This site on an HPt domain-containing protein from an Alphaproteobacteria bacterium poses a problem of mixed chemistry. Its largely helical surface sets aliphatic and aromatic side chains beside carboxylates and small polar groups, so a binder must bury nonpolar surface without stranding polar atoms away from water.

Target sequence: MAAESEALQLIADEFVNSLPERMTAIEMAFDTLAKAPSEADLLNDFYHKVHNLAGSSGTFGFSQFSEIARKILNFLEPSIKGLSPLTDDVIRIVDPVLQELILESRAPVQLEGWL

Starting sequence of the 87-residue helical minibinder: SEEEIDEEFKEEAKSYLRILKRLAKKLPGGDLKKALRILKKVVRKLKSDEEDDDFLEIMQSHLDKMERFIEKNPGVEKKFEKIIEEQ

Computed backbone of the complex, before any changes:
């Protein structure tokens, strides 16, 4: 029962409290990207936001939430690396995964014993 | 004036003040300064694993500002505790 463990859980609680605003920003970035999928800056912005979310959520023991976010990243990876253009097919695949992510963000499951 | 400075600081750090209050309650004497040090240490450790995390960057920035303000204003911890209670 170290004060550091309590601090860590309090930070994780604050991360969850920040999710509504964070998910709104991600959803807006996705909508903007979907309208102009050839814009590299829009792709990089959406990817960075989702990547940041996946890292933070994994750190705080929200493994399932983080895995949903990483599915999105995996679909975007070829385009991020410049190997292929971002297609409407990929956007159509990402859309329902993003909706799953939004739904989970409302009450993300934290891994027991993650401290 | 002091009210203007305190209000601006309070508005930016409102949620982190709640975290500090909760942590301080777990410490001997409700030591807010020690709670801040512990919280900064934990945030620093977390950032070393995820350096490009916007959430942790913002939290670190606010905690650093709080620490500098407290160091320049000895005894201000009681003012923070009063502000937190008003939340």
């Amino acid at each position: 029962m170290a004060a550091e463990s309590e601090a860590l859980q309090l930070i994780a609680d604050e991360f969850v409290n920040s999710l509504p605003e964070r998910m709104t920003a991600i959803e807006m970035a996705f909508d903007t990207l979907a309208k102009a999928p050839s814009e590299a800056d829009l792709l990089n912005d959406f990817y960075h936001k989702v990547h940041n979310l996946a890292g933070s959520s994994g750190t705080f023991g929200f493994s399932q939430f983080s895995e949903i976010a990483r599915k999105i990243l995996n679909f975007l990876e070829p385009s991020i690396k410049g190997l292929s253009p971002l297609t409407d097919d990929v956007i159509r695949i990402v859309d329902p995964v993003l909706q799953e992510l939004i739904l989970e963000s409302r009450a993300p499951v934290q891994l027991e014993g993650w401290l | 004036s002091e009210e203007e400075i305190d209000e601006e600081f309070k508005e930016e750090a409102k949620s982190y003040l709640r975290i500090l209050k909760r942590l301080a309650k777990k410490l001997p004497g409700g030591d807010l300064k020690k709670a801040l040090r512990i919280l900064k240490k934990v945030v620093r450790k977390l950032k070393s694993d995820e350096e490009d995390d916007d959430f942790l960057e913002i939290m670190q920035s606010h905690l650093d500002k709080m620490e500098r303000f407290i160091e320049k204003n000895p005894g201000v911890e009681k003012k923070f505790e009063k502000i937190i209670e008003e939340q």

Every structure and every effect on binding here is a computational call on a modelled interface, not a measurement. Each variant is compared with the parent sequence, the best design up to that point.

## Variant 1: position 43

The substitution p.Val43His replaces a binder helix 2 residue that only grazes target Ile11. Its predicted effect on binding is neutral. His43 makes no lasting target contact, which suggests that valine's light touch contributes little. The parent sequence stays.

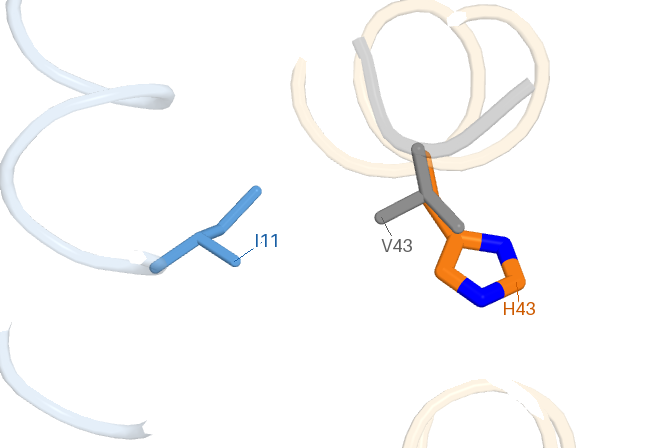
The p.Val43His substitution beside target Ile11, with the old side chain gray, the new one orange and target residues blue. Dashes in these pictures mark polar contacts in a single prediction; a bond that most other predictions lack is treated as absent in the text.

## Variant 2: position 59

In p.Met59Ile, the outgoing helix 3 methionine rests against target Ile11 and Glu14. Predicted binding appears unaffected. The shorter, branched isoleucine just reaches target Ile11, while binder Leu39 picks up target Ala7, perhaps offsetting the loss. Met59 is retained.

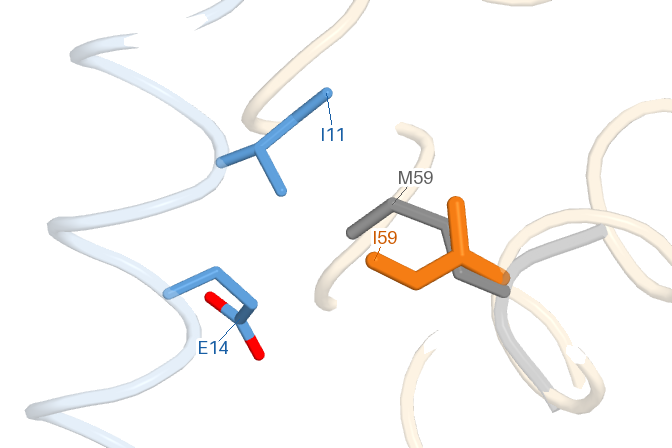
The p.Met59Ile substitution with target Ile11 and Glu14.

## Variant 3: position 42

The substitution p.Val42Leu lengthens a helix 2 side chain nestled among target Glu4, Ala7, Leu8 and Ile11. Introducing it is expected to lower binding. Leu42 keeps only Glu4 and Leu8. Binder Asp53 settles against target Ser56, but binder Leu23 loses target Glu6, and binder Ile38 loses target Ala3 and Glu4. The extra bulk probably props the helices apart, and the variant is dropped.

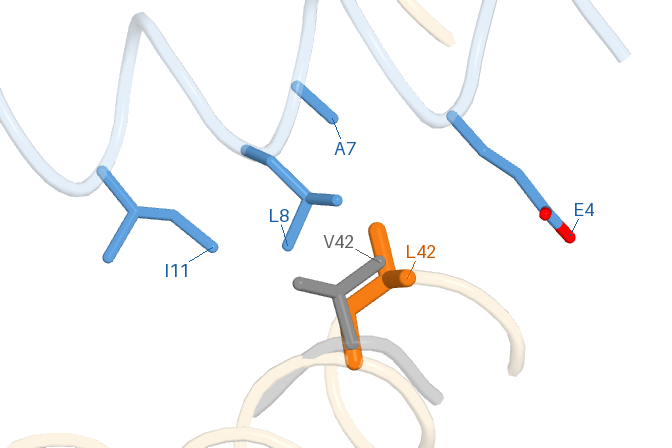
The p.Val42Leu substitution with target Glu4, Ala7, Leu8 and Ile11.

## Variant 4: position 43

With p.Val43Trp, an indole replaces the valine at the edge of target Ile11. For this binder, the substitution is predicted to hinder binding severely. No reliable bound arrangement emerges, so there are no new contacts to read. Since histidine is tolerated, the larger ring may simply exceed the available room. Val43 stays.

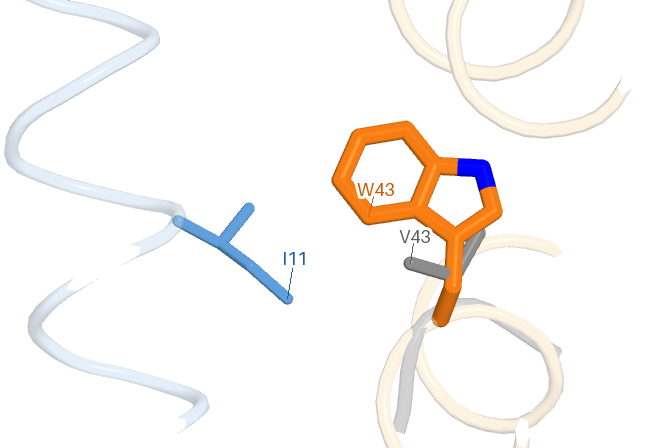
The p.Val43Trp substitution beside target Ile11.

## Variant 5: positions 22, 45 and 59

Next comes p.Arg22Ile + p.Lys45Leu + p.Met59Lys. Binder Arg22, in helix 1, lies against target Leu10; Lys45 forms a salt bridge with target Glu4; and Met59 meets target Ile11 and Glu14. Following these substitutions, the binder is expected to bind far less tightly. Its placement becomes uncertain. Losing a salt bridge and bringing charge beside target Ile11 are plausible costs, but the substitutions cannot be judged separately. None is kept.

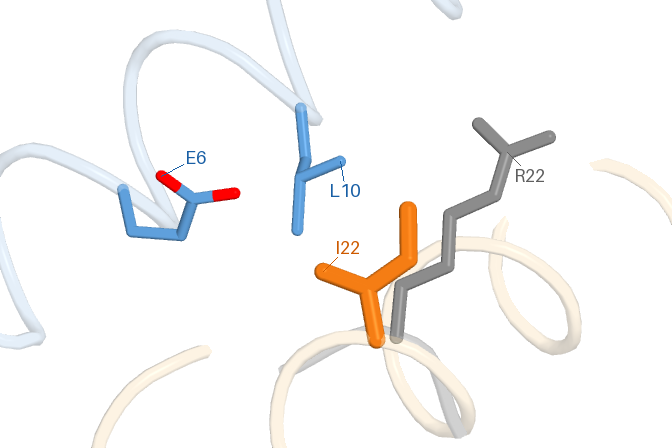
The p.Arg22Ile substitution with target Glu6 and Leu10, the variant overlaid on the earlier design's pose.

## Variant 6: position 55

The substitution p.Phe55Glu exchanges a helix 3 ring that contacts target Ile11, Glu14, Phe15, Ser18 and Phe60. It leaves a much weaker predicted binder, with no trustworthy docking geometry. A carboxylate is costly to strip of water, cannot replace aromatic packing and may be repelled by target Glu14. Phe55 remains.

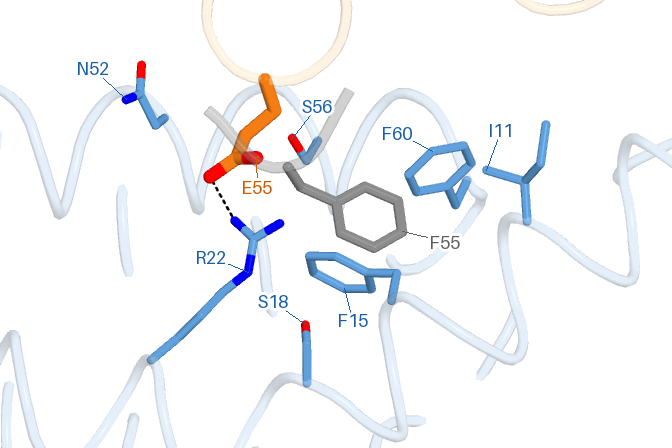
The p.Phe55Glu substitution among target residues including Ile11, Phe15, Ser18 and Phe60.

## Variant 7: position 42

In p.Val42Ala, a methyl group replaces the side chain touching target Glu4, Ala7, Leu8 and Ile11. The computed effect on binding is favorable. Ala42 keeps Ala7 and Leu8, binder Lys26 gains a salt bridge to target Glu6, and binder Leu46 reaches target Thr59 and Trp114. In exchange, binder Lys41 loses its packing against target Glu4, Lys45 its salt bridge there, and Phe55 its contact with target Ile11. Together with the leucine result, this suggests that a small residue lets the helices seat better. This variant becomes the parent sequence.

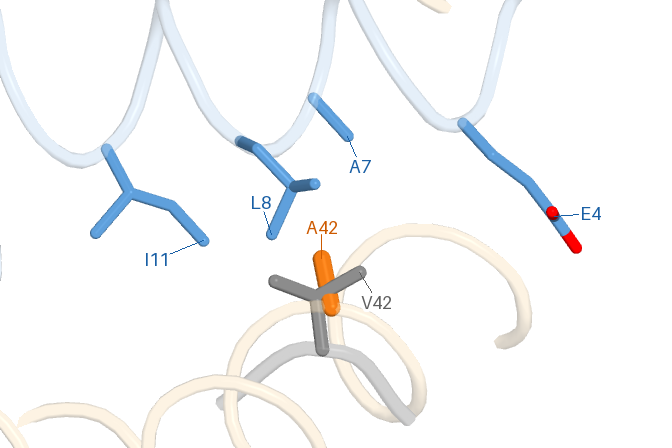
The p.Val42Ala substitution with target Glu4, Ala7, Leu8 and Ile11.

## Variant 8: position 38

The substitution p.Ile38Val trims one carbon from a helix 2 residue lying against target Ala3 and Glu4. In its presence, modelled binding appears diminished. Val38 merely brushes target Ala3 and Ala7, so isoleucine's reach probably matters at this end of the target helix. Ile38 is kept.

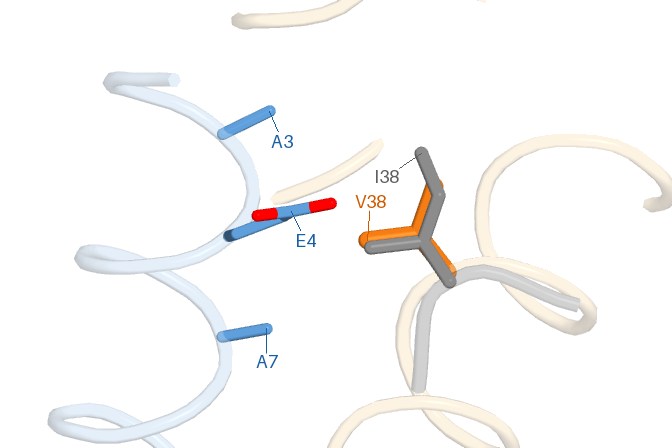
The p.Ile38Val substitution with target Ala3, Glu4 and Ala7.

## Variant 9: position 34

With p.Lys34Glu, the charge reverses at a helix 2 position that has no persistent target contact. Introducing it is predicted to leave binding intact. Glu34 also stays clear of the target, probably too distant for its charge to matter. The parent sequence is unchanged.

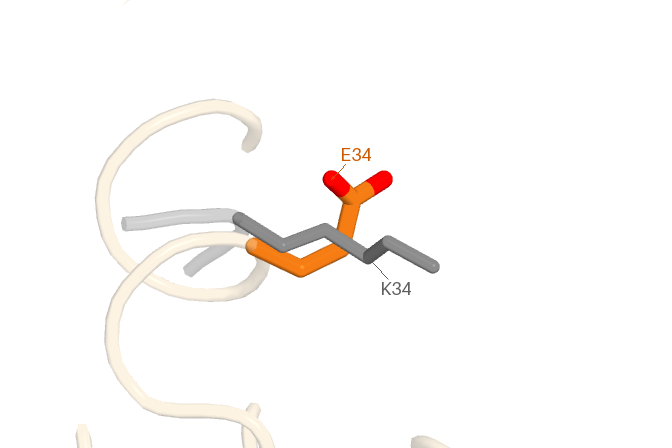
The p.Lys34Glu substitution, with no target residue near enough to draw.

## Variant 10: position 53

The substitution p.Asp53Asn neutralizes a loop residue that touches and hydrogen-bonds to target Ser56. For this binder, it is computed to be binding-neutral. Asn53 preserves both interactions, and binder Arg22 gains a salt bridge to target Glu6. The hydrogen bond apparently needs no negative charge. Asp53 stays in the parent.

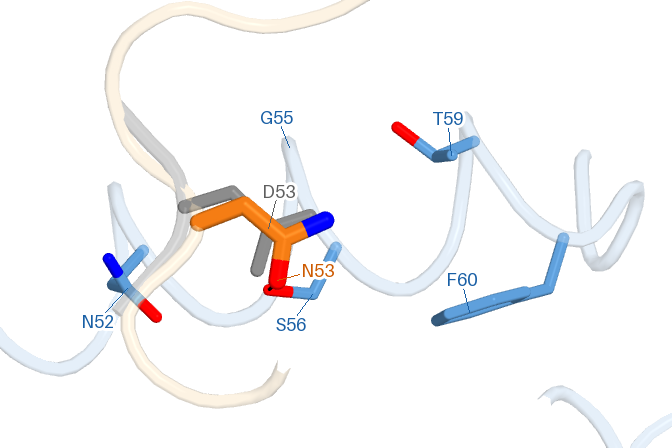
The p.Asp53Asn substitution with target Ser56 and nearby Asn52, Gly55, Thr59 and Phe60.

## Variant 11: positions 19, 27 and 38

In p.Ile19Val + p.Leu27His + p.Ile38Val, helix 1 Ile19 starts against target Leu10 and Glu14, loop Leu27 has no regular target partner, and Ile38 meets target Ala3 and Glu4. The resulting binder is expected to bind much less tightly. It shifts position: Val19 meets target Leu10 and Ile11, Val38 keeps only Ala3, and His27 stays unengaged. New contacts, including a salt bridge from binder Arg18 to target Glu14, come as Ala42 loses target Ala7 and Leu46 loses target Ile11 and Phe60. Val38, unfavorable alone, probably contributes; the others' shares are unknown. All are discarded.

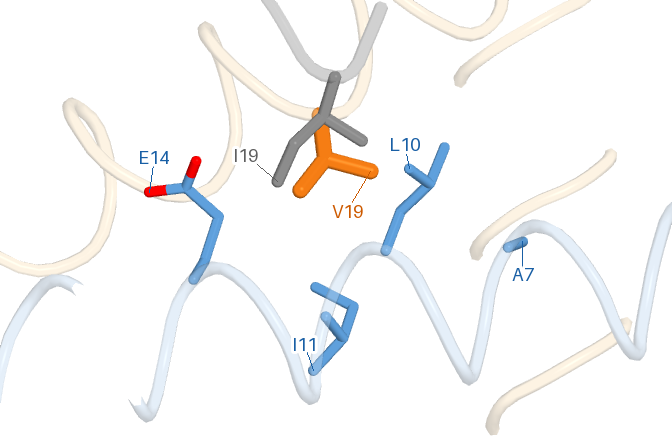
The p.Ile19Val substitution with target Ala7, Leu10, Ile11 and Glu14.

## Variant 12: positions 46, 53 and 71

The combination p.Leu46Phe + p.Asp53Ser + p.Glu71Lys alters helix 2 Leu46, which contacts target Leu8, Ile11, Thr59, Phe60 and Trp114; Asp53, the partner of target Ser56; and helix 3 Glu71, off the interface. It leaves a stronger predicted binder. Phe46 keeps leucine's partners, Ser53 retains the hydrogen bond, and Lys71 makes no sustained contact. Binder Tyr16 gains target Glu14, Lys26 gains target Ala3, and Arg22 forms a salt bridge with target Glu6. A ring may fill the partly aromatic pocket better, though no substitution is isolated. All three enter the parent sequence.

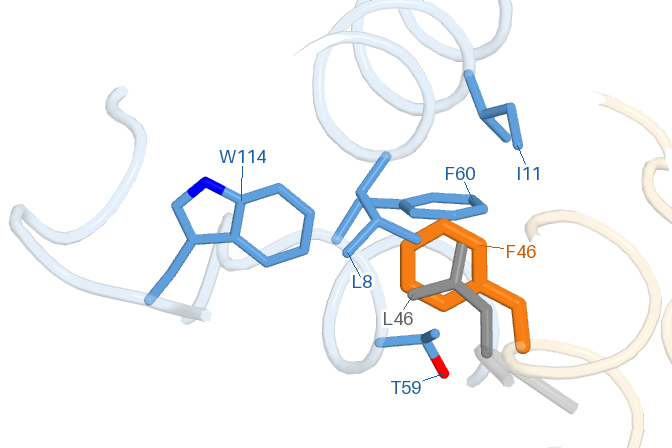
The p.Leu46Phe substitution with target Leu8, Ile11, Thr59, Phe60 and Trp114.

## Variant 13: positions 22, 46 and 50

In p.Arg22Gln + p.Phe46Ala + p.Glu50Leu, the binder exchanges the arginine spanning target Glu6 and Leu10, the ring beside target Phe60 and Trp114, and a loop glutamate hydrogen-bonded to target Thr59 and to Ser56, including its backbone. The predicted effect is strongly detrimental. Gln22 retains only Leu10, Ala46 scarcely reaches target Leu8, Thr59 and Phe60, and Leu50 covers target Gly55, Ser56 and Thr59 without hydrogen bonds. A new salt bridge from binder Asp54 to target Arg22 apparently cannot offset an emptied pocket and lost polar pairing, whose separate costs are unknown. The parent sequence stands.

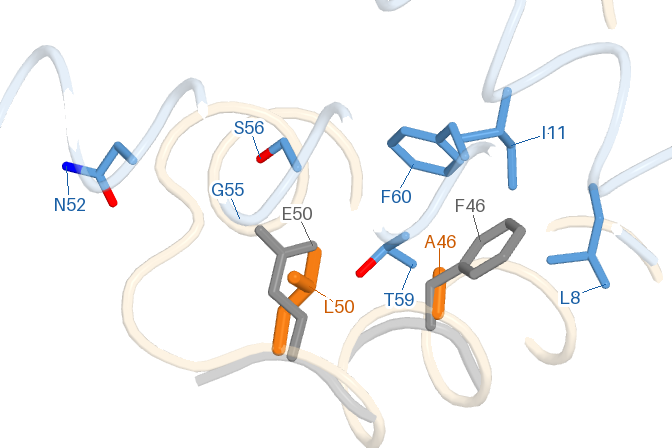
The p.Glu50Leu and p.Phe46Ala substitutions among target residues including Leu8, Ile11, Ser56, Thr59 and Phe60.

## Variant 14: positions 22, 50 and 52

The set p.Arg22Asp + p.Glu50Gln + p.Asp52Phe changes the same binder arginine and glutamate, plus a loop aspartate that skims target Asn52. Modelled binding appears greatly diminished. Asp22 disengages, Gln50 touches target Thr59 but loses the hydrogen bonds, and Phe52 only grazes target Asn52 and Gly55. Binder Asp54 again pairs with target Arg22. With Phe46 still present, the lost polar interactions are likely contributors, though none is tested alone. The set is dropped.

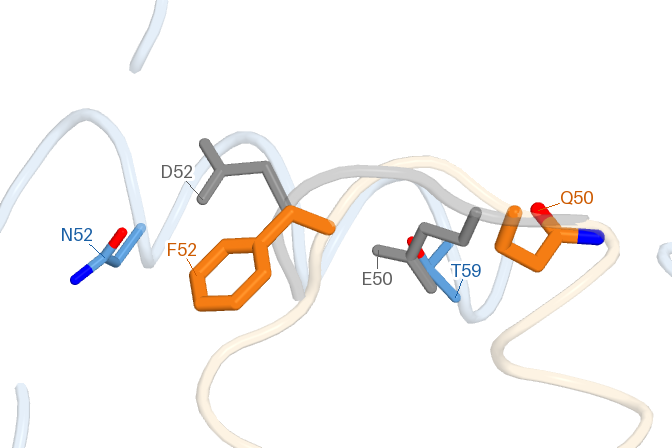
The p.Glu50Gln and p.Asp52Phe substitutions with target Asn52 and Thr59, the old binder overlaid on the new pose.

## Variant 15: position 66

The substitution p.Met66Ile changes a helix 3 residue with no consistent target contact. Introducing it is expected to raise binding. Ile66 does not engage the target either, so contacts offer no explanation; better packing within the binder is one possibility. It joins the parent sequence.

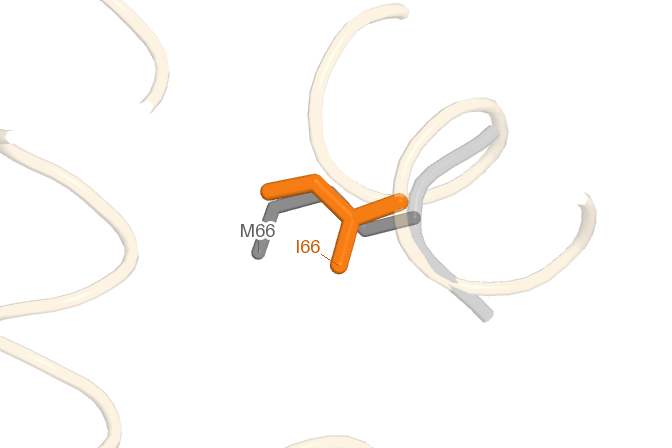
The p.Met66Ile substitution, with no target residue within drawing range.

## Variant 16: position 70

With p.Ile70Val, another helix 3 residue off the interface loses a carbon. The substitution is predicted to be binding-neutral. Val70 likewise has no target partner, consistent with a conservative change away from the site. Ile70 stays.

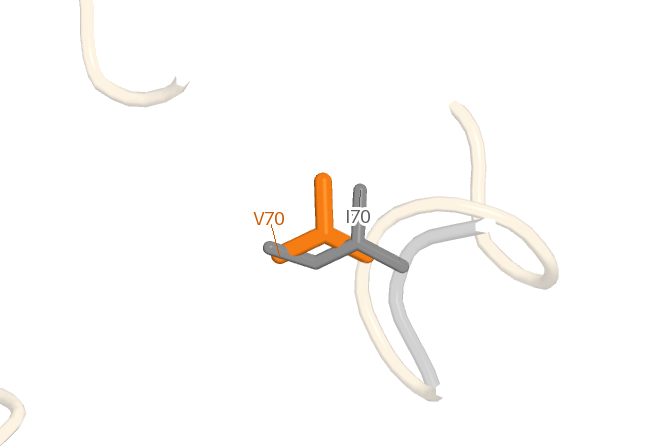
The p.Ile70Val substitution, with no target residue close enough to show.

## What the predictions favor

The best design overall carries p.Val42Ala + p.Leu46Phe + p.Asp53Ser + p.Met66Ile + p.Glu71Lys. Its interface is confidently modelled, and its predicted binding is far better than the start's.

Final sequence: SEEEIDEEFKEEAKSYLRILKRLAKKLPGGDLKKALRILKKAVRKFKSDEEDSDFLEIMQSHLDKIERFIKKNPGVEKKFEKIIEEQ

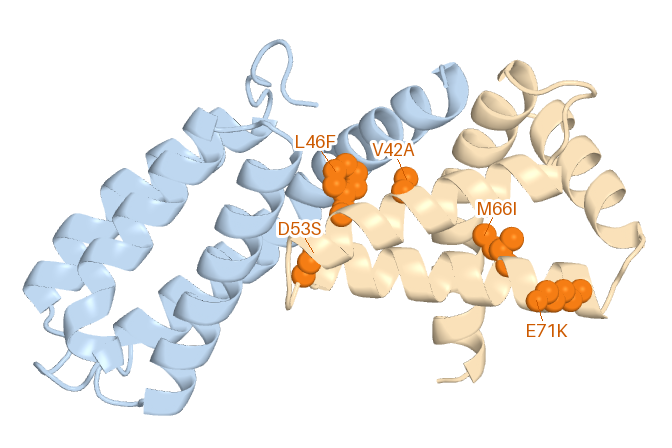
The final complex, with the target pale blue, the binder pale orange and side chains that differ from the start as orange spheres.

The predictions favor a nonpolar center, with binder Phe55 against target Ile11, Phe15 and Phe60, and a large hydrophobe at binder position 46 beside target Leu8, Phe60 and Trp114. Position 42 does best with a small side chain facing target Ala7 and Leu8, while position 38 prefers isoleucine's reach. Binder Ile19 and Leu23 cover target Leu10.

Around that center, the favored design pairs binder Arg22 and Lys26 with target Glu6, and hydrogen-bonds Glu50 to target Ser56 and Thr59. Evidence for Arg22 and Glu50 comes only from combined substitutions. At binder position 53, aspartate, asparagine and serine all hydrogen-bond to target Ser56.

The models argue against extra bulk at binder position 42, tryptophan at 43, valine at 38, a carboxylate at 55, and combinations that empty the pocket at 46 or strip away the polar rim.